# Designing a minibinder for an HD family phosphohydrolase

The site on this HD family phosphohydrolase from Erysipelotrichales mixes helices with loops, and sets exposed hydrophobic side chains among acidic and basic ones. A binder has to cover the nonpolar surface without burying polar groups that have no partner. Nothing here has been tested at the bench: structures and effects on binding alike are a model's predictions.

Target sequence: MRKKLNTLMKTMIDYYEGDPKRIQHFIKVASLAKEIASLEDCDKEVMHLVEATGYVHDIGIRKAEKEVGYSTPKLQEEYGPDLAKEMMEKLHFKADFIDRVCFIVGHHHTIKAVDGLDFQIIIEADFLVNAYEDDMPKSAIINARDHFFKTASGIAIINAMFGLDK

Starting binder, 84 residues: MSERNREALDILDEYKDLLDELVGFGDAGWIYRLRREVKAEKRDITDNDKDRLLDVADQMAEHGDLEDETEERLEEFAERIRNM

Co-folded model of the target and the binder:
Amino acid sequence: MRKKLNTLMKTMIDYYEGDPKRIQHFIKVASLAKEIASLEDCDKEVMHLVEATGYVHDIGIRKAEKEVGYSTPKLQEEYGPDLAKEMMEKLHFKADFIDRVCFIVGHHHTIKAVDGLDFQIIIEADFLVNAYEDDMPKSAIINARDHFFKTASGIAIINAMFGLDK
Amino acid sequence: MSERNREALDILDEYKDLLDELVGFGDAGWIYRLRREVKAEKRDITDNDKDRLLDVADQMAEHGDLEDETEERLEEFAERIRNM
Repeated sequence: MRKKLNTLMKTMIDYYEGDPKRIQHFIKVASLAKEIASLEDCDKEVMHLVEATGYVHDIGIRKAEKEVGYSTPKLQEEYGPDLAKEMMEKLHFKADFIDRVCFIVGHHHTIKAVDGLDFQIIIEADFLVNAYEDDMPKSAIINARDHFFKTASGIAIINAMFGLDK
Repeated sequence: MSERNREALDILDEYKDLLDELVGFGDAGWIYRLRREVKAEKRDITDNDKDRLLDVADQMAEHGDLEDETEERLEEFAERIRNM
């Protein structure tokens, strides 16, 4: 598993060649998702799943930009799953693992589709990275914490990272 | 600043509380960056930005579990963006 995950990260770096913002984004998302999963005492399978999902969750952006001229949440959810599946099948990930990653990728901008702790962890990790990269105001960060964060560990991290009152 | 840029800033400012509430849905984070860059005159609002704003609003309305009042305000926001 560790070798496959390291190869997946390298494959994603090559996929986004020349786009350091996108590359650093998915590395940060994967790292934060692993940390939240570890602090929530998730098993190894969940920790591997959130790492892989973190690497590939934005895989649909490049296709959306090439075909439509820009990317939206809807386009990312439409284009991402098949691209992630193709990449991960070539790297010999198990079908059940790929199916779960692809489900999260296809719904990662759809809050009502969140159906498990693995998916919730990706939502929280992605927001932590986006909040800094997009320089979001504290009011928006507080609102997201209060309405969309559910893990104790993700809440502790958002509070520490952005200097929020508990 | 162009009239279009000023109108866009006025709309984004009027609906800021709505966007703050919906930050977990869609691509709300980039909207704060867009507003900041347009306000600083570092870029102009484009037709692609307008289309992206409408796609985010549509996804929020269609897939969000929104109260009636919030959904009504979101539809008003989308109409303002369409007419921009």

Each variant is made from, and compared with, the working design, meaning the best one so far. Mutations are always in the binder.

## 1. Positions 21 and 26

Aspartate in place of Glu21, with threonine in place of Gly26, is predicted to leave affinity about the same. The shorter acid still hydrogen-bonds to target Asn143, previously reached through the backbone, and Thr26 only grazes target Pro73, as glycine did. Binder Asp51 loses contact with target Tyr70. The starting binder remains the working design.

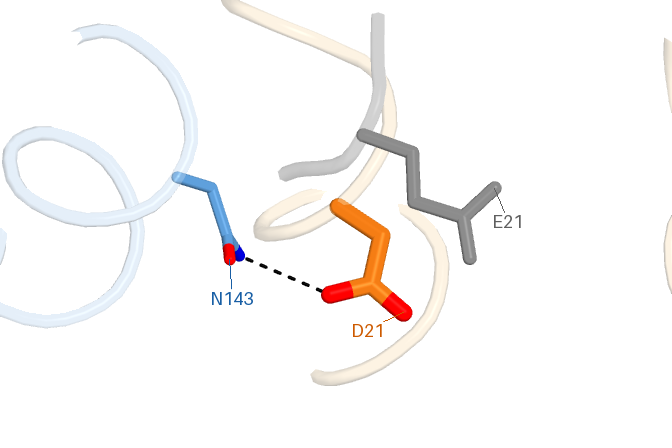
Aspartate in place of Glu21 near target Asn143, with the old side chain gray, the new one orange and target residues blue, as in all close-ups. The close-ups each come from a single predicted structure, whose polar contacts are dashed; the text counts only contacts that most of the models share.

## 2. Positions 25 and 36

Valine in place of Phe25 and leucine in place of Arg36 are computed to be neutral together. Valine still reaches target Phe148 but not Ile111. Leucine gives up arginine's salt bridge to target Asp135 and its hydrogen bond to the Asp134 backbone. Those polar links may be worth little because water competes for them. Neither mutation is kept.

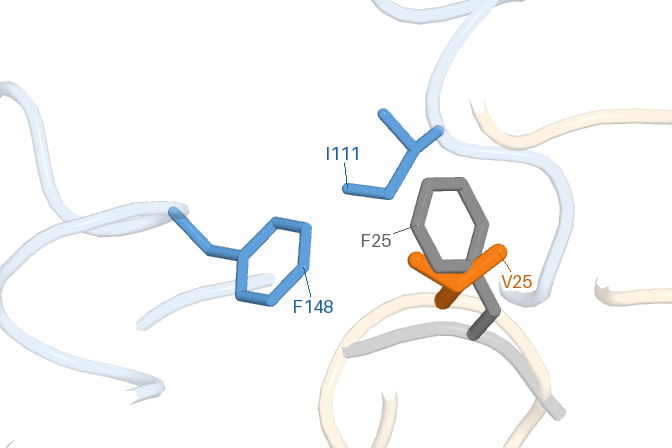
Valine in place of Phe25, with target Ile111 and Phe148.

## 3. Positions 23, 32 and 62

With phenylalanine in place of Val23, histidine in place of Tyr32 and aspartate in place of Glu62, the variant ranks lower and is dropped. The model cannot place it reliably, so only the old contacts are known. Binder Val23 and Tyr32 both rest against target Met136 and Ala140, while Glu62 is peripheral. A bulky ring at 23 might crowd that patch, and a polar one at 32 might cover it poorly.

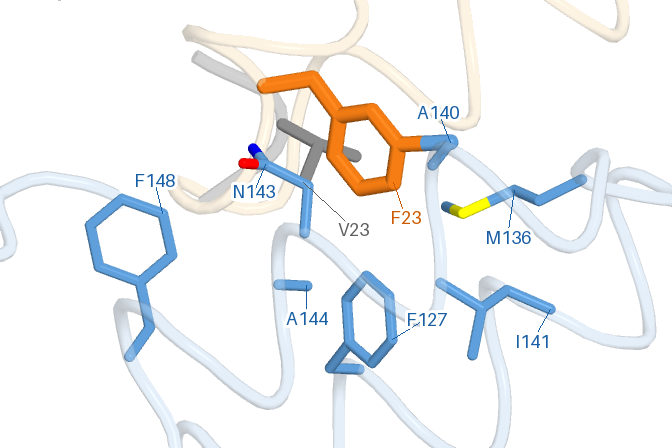
Phenylalanine in place of Val23, among target residues including Phe127, Met136, Ala140 and Phe148.

## 4. Positions 32 and 52

Isoleucine in place of Tyr32, together with phenylalanine in place of Arg52, is expected to reduce affinity, and the variant is discarded. Its position on the target is uncertain. Tyrosine had spanned target Met136, Pro137 and Ala140, while arginine lay against target Tyr70 and hydrogen-bonded to the Ser71 backbone. Isoleucine has less reach and phenylalanine cannot donate that bond, so either could be responsible.

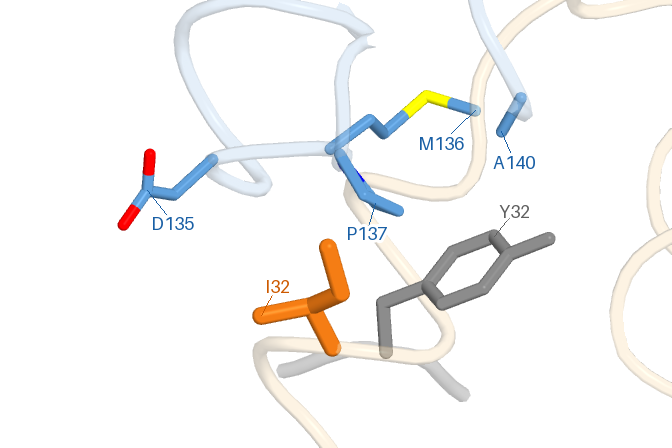
Isoleucine in place of Tyr32, with the variant laid onto the earlier design's pose beside target Asp135, Met136, Pro137 and Ala140.

## 5. Positions 22 and 26

Phenylalanine in place of Leu22 and valine in place of Gly26 make no appreciable difference to predicted binding. Leucine only brushed target Asn143, the new ring finds no lasting partner, and valine merely skims target Pro73. Binder His63 gains contact with target Ile111, but the added hydrophobic bulk seems to miss the target. The working design stands.

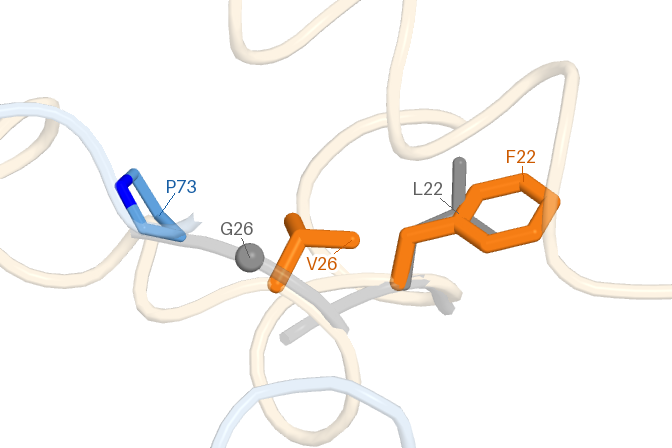
Valine in place of Gly26 and phenylalanine in place of Leu22, with target Pro73.

## 6. Positions 22 and 59

A variant with tryptophan in place of Leu22 and serine in place of Gln59 ranks level with the working design and is not adopted. Tryptophan stays clear of the target, and serine loses most of glutamine's contact with target Pro73. Elsewhere, binder Phe25 and Asp55 gain hydrogen bonds to target His109 and Tyr70, while binder Asp20 and Trp30 lose theirs to target Ser139 and Asp134. These shifts may cancel.

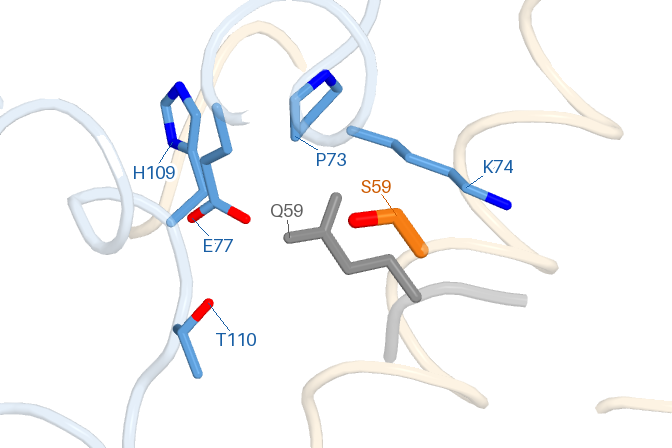
Serine in place of Gln59, with target Pro73, Lys74, Glu77, His109 and Thr110.

## 7. Positions 21, 32 and 48

Aspartate in place of Glu21, leucine in place of Tyr32 and glycine in place of Asn48 are predicted to be harmful as a set, and are dropped. No dependable complex emerges. Asp21 was tolerated in variant 1, which points toward the other two. Leucine removes the ring from target Met136 and Pro137, while glycine removes a side chain from target Tyr70 and may loosen the binder's third helix.

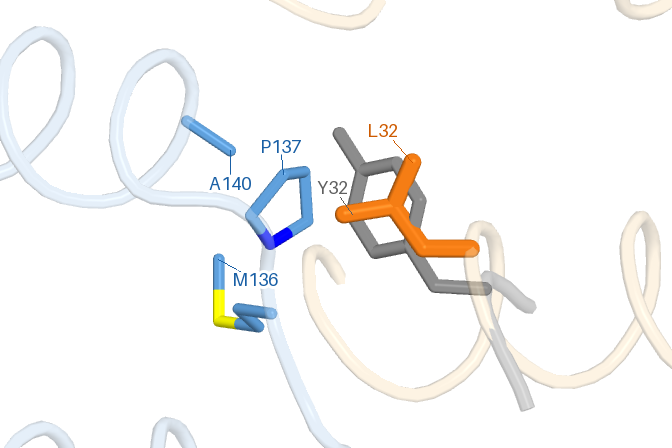
Leucine in place of Tyr32, with target Met136, Pro137 and Ala140.

## 8. Positions 33 and 62

Tryptophan in place of Arg33, with isoleucine in place of Glu62, is predicted to be harmless but brings no gain. Arginine formed a salt bridge with target Asp134 while sitting near the like charge of target Lys21. Tryptophan simply lies against Asp134, so losing the attraction may be offset by losing the repulsion. Ile62 hardly reaches target Lys112. Neither is carried forward.

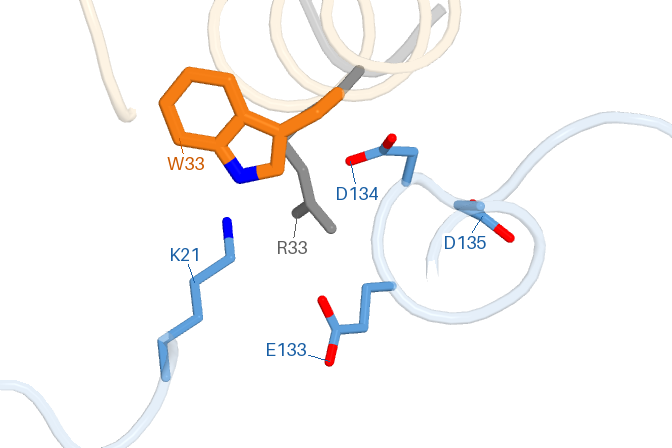
Tryptophan in place of Arg33, with target Lys21, Glu133, Asp134 and Asp135.

## 9. Positions 29 and 48

With glutamine in place of Gly29 and phenylalanine in place of Asn48, the binder is predicted to bind more weakly, and both are rejected. The model settles on no clear binding mode. Gly29 sits near target Asp134 and Met136, where a longer side chain may not fit. Phenylalanine could also disturb the fit that Asn48 had against target Tyr70.

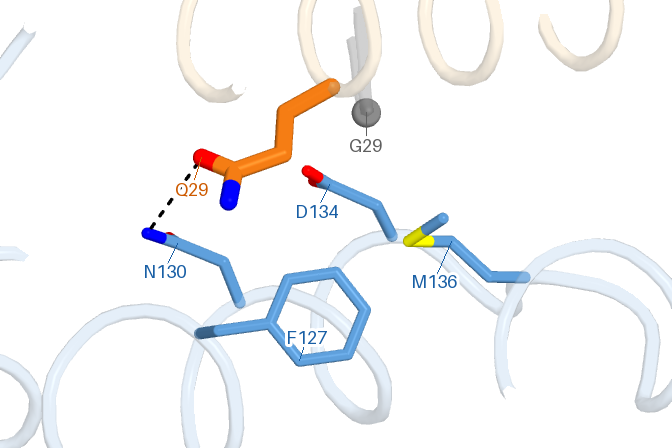
Glutamine in place of Gly29, with target Phe127, Asn130, Asp134 and Met136.

## 10. Positions 16 and 21

Glutamine in place of Lys16 and valine in place of Glu21 leave the ranking essentially unchanged. Hydrogen bonds to target Ser139 and Asn143 fade to glancing contacts, suggesting that they contribute little. Binder His63 gains a backbone hydrogen bond with target Lys112, while binder Asp27 comes near the like charge of target Asp134. The working design stays as it is.

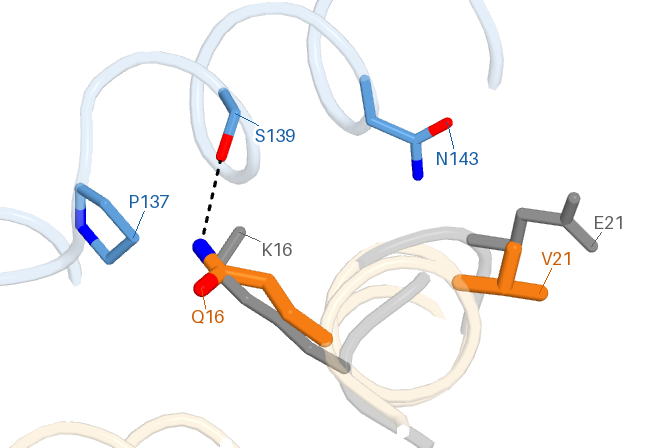
Glutamine in place of Lys16 and valine in place of Glu21, with target Pro137, Ser139 and Asn143.

## 11. Positions 20 and 59

Valine in place of Asp20, with glutamate in place of Gln59, is expected to enhance affinity, and this becomes the working design. Valine gives up a hydrogen bond to target Ser139 but nestles against Ala140 and Asn143, plausibly avoiding the cost of burying a charge. Where glutamine only leaned on target Pro73, glutamate hydrogen-bonds to Thr72 and the Lys74 backbone, donors well suited to a carboxylate.

Binder Asp55 also gains a hydrogen bond to target Tyr70, while binder Phe25 leaves target Ile111 and Phe148. The gain cannot be assigned to either mutation alone.

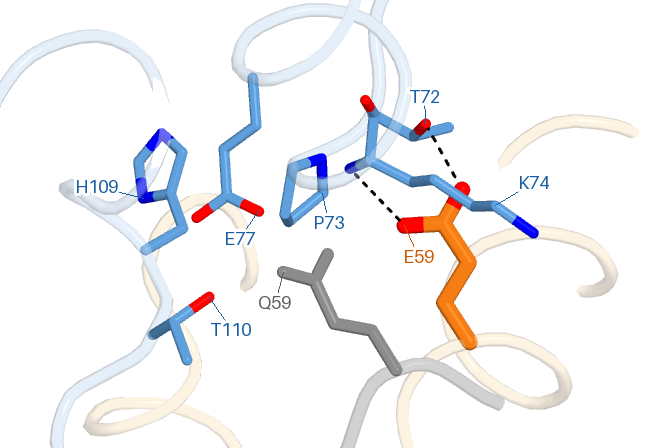
Glutamate in place of Gln59, with target Thr72, Pro73, Lys74, Glu77, His109 and Thr110.

## 12. Positions 20, 27 and 55

Threonine in place of Val20, tryptophan in place of Asp27 and glutamate in place of Asp55 are computed to be strongly unfavorable together, and none is kept. The variant has no trustworthy placement. Threonine may bring an unpaired hydroxyl to target Ala140, tryptophan may crowd target Pro73, and the longer acid may overshoot the hydrogen bond to target Tyr70.

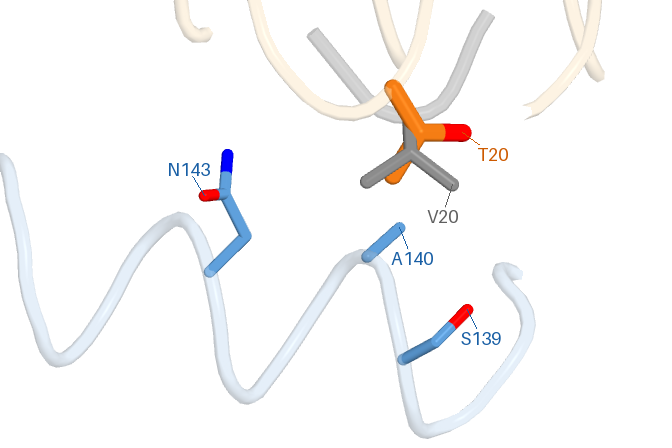
Threonine in place of Val20, with target Ser139, Ala140 and Asn143.

## 13. Positions 27 and 63

The variant with glycine in place of Asp27 and lysine in place of His63 ranks higher and takes over as the working design. Glycine withdraws an acid from the nonpolar ring of target Pro73 and may let the binder's loop relax. Histidine was only skimming target Thr110 and Lys112, whereas the longer lysine hydrogen-bonds to the target His109 backbone. Either change could account for the improvement.

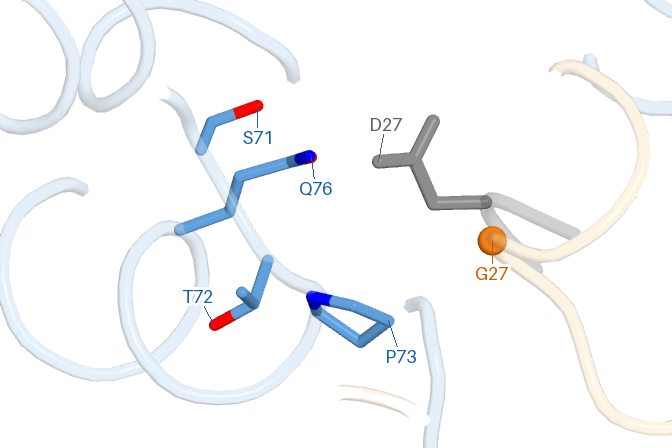
Glycine in place of Asp27, with target Ser71, Thr72, Pro73 and Gln76.

## 14. Positions 5, 21 and 51

Serine in place of Asn5, lysine in place of Glu21 and asparagine in place of Asp51 are predicted to be helpful, and all are carried forward. The contacts do not explain why. Position 5 stays away from the target, 21 still grazes target Asn143, and 51 still rests on target Tyr70. The binder's reduced negative charge might suit the nearby acidic target residues.

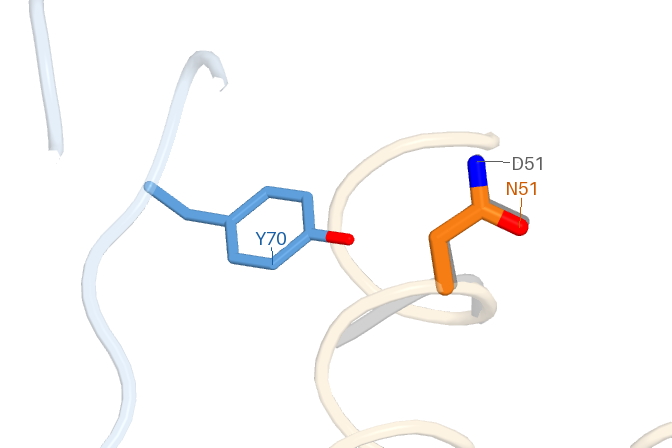
Asparagine in place of Asp51, beside target Tyr70.

## 15. Positions 23 and 56

With alanine in place of Val23 and isoleucine in place of Val56, the binder is predicted to bind more tightly and becomes the working design. Yet contacts are lost. Alanine retains target Ala140 but not Phe127 or Met136, and isoleucine leaves target Thr72 to brush Pro73. Backbone hydrogen bonds from binder Val20 and Arg33 to target Asn143 and Asp134 also disappear. Relief of crowding is one possible explanation.

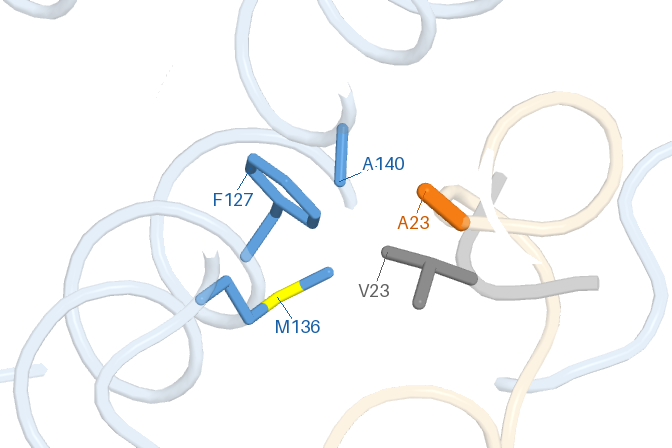
Alanine in place of Val23, with target Phe127, Met136 and Ala140.

## 16. Positions 16 and 65

Glutamate in place of Lys16, with glycine in place of Asp65, is computed to have little effect. Position 16 has no persistent target partner with either charge. Glycine largely gives up aspartate's contact with target Lys112, which suggests that this contact is dispensable. The pair is set aside.

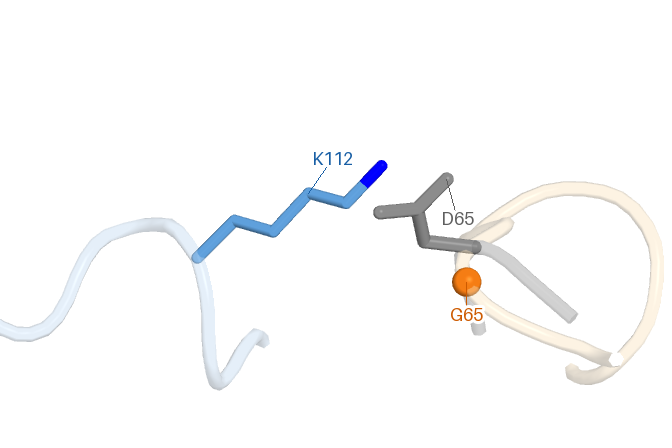
Glycine in place of Asp65, near target Lys112.

## 17. Positions 16 and 68

Glutamate in place of Lys16, now with proline in place of Asp68, ranks about even with the working design and is not retained. Glu16 just reaches target Pro137, while position 68, in the binder's fourth helix, stays off the target before and after. Neither seems close enough to matter much.

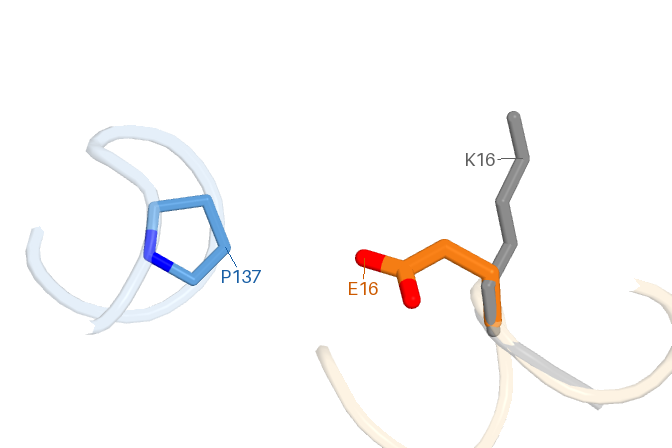
Glutamate in place of Lys16, near target Pro137.

## 18. Positions 33 and 59

Asparagine in place of Arg33 and aspartate in place of Glu59 are expected to reduce affinity, so the working design holds. Asparagine turns the salt bridge with target Asp134 into a hydrogen bond. Aspartate keeps the bond to the target Lys74 backbone but loses that to Thr72, and binder Lys63 loses its bond to target Thr110. Since variant 8 tolerated losing Arg33, the shorter acid is the likelier cause, though it is not tested alone.

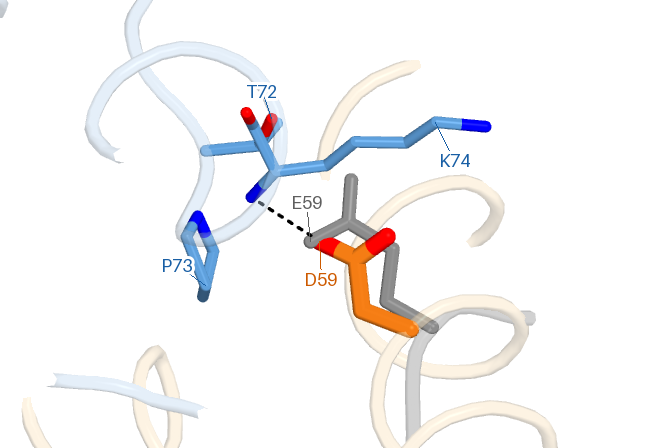
Aspartate in place of Glu59, with target Thr72, Pro73 and Lys74.

## The resulting design

Variant 15 is the best overall, combining the mutations of variants 11, 13, 14 and 15. It ranks far higher than the starting binder, and its interface is predicted with confidence.

Final sequence: MSERSREALDILDEYKDLLVKLAGFGGAGWIYRLRREVKAEKRDITDNDKNRLLDIADEMAEKGDLEDETEERLEEFAERIRNM

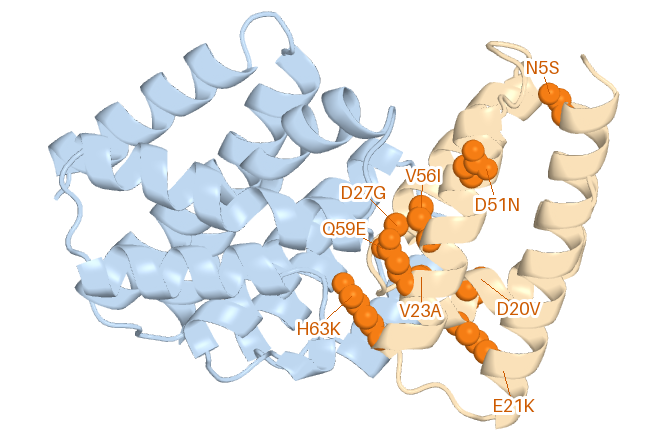
The final complex, with the target pale blue, the binder pale orange and side chains that differ from the start as orange spheres.

## What the target wants

On the patch formed by target Met136, Pro137 and Ala140, the predictions favor tyrosine at binder position 32, flanked by small nonpolar side chains: valine at 20 and alanine at 23. Every variant replacing Tyr32 ranks lower, although each carries other mutations. Nearby, binder Arg33 and Arg36 pair with target Asp134 and Asp135, but both can be exchanged for hydrophobic residues without evident cost in the variants tried.

Along the binder's third helix, the predictions favor polar side chains of suitable length. Asn48, Asn51, Arg52 and Asp55 surround target Tyr70. Binder Glu59 reaches target Thr72 and the Lys74 backbone, and binder Glu62 forms a salt bridge with Lys74. Binder Lys63 pairs with target Glu77 and hydrogen-bonds to Thr110.

The lower-ranking combinations suggest avoiding added bulk at binder positions 23, 27 and 29, a shorter acid at 59, and replacements for Asn48, Arg52 or Asp55 beside target Tyr70. The substitutions tried at binder positions 16, 22 and 26 offer little predicted benefit.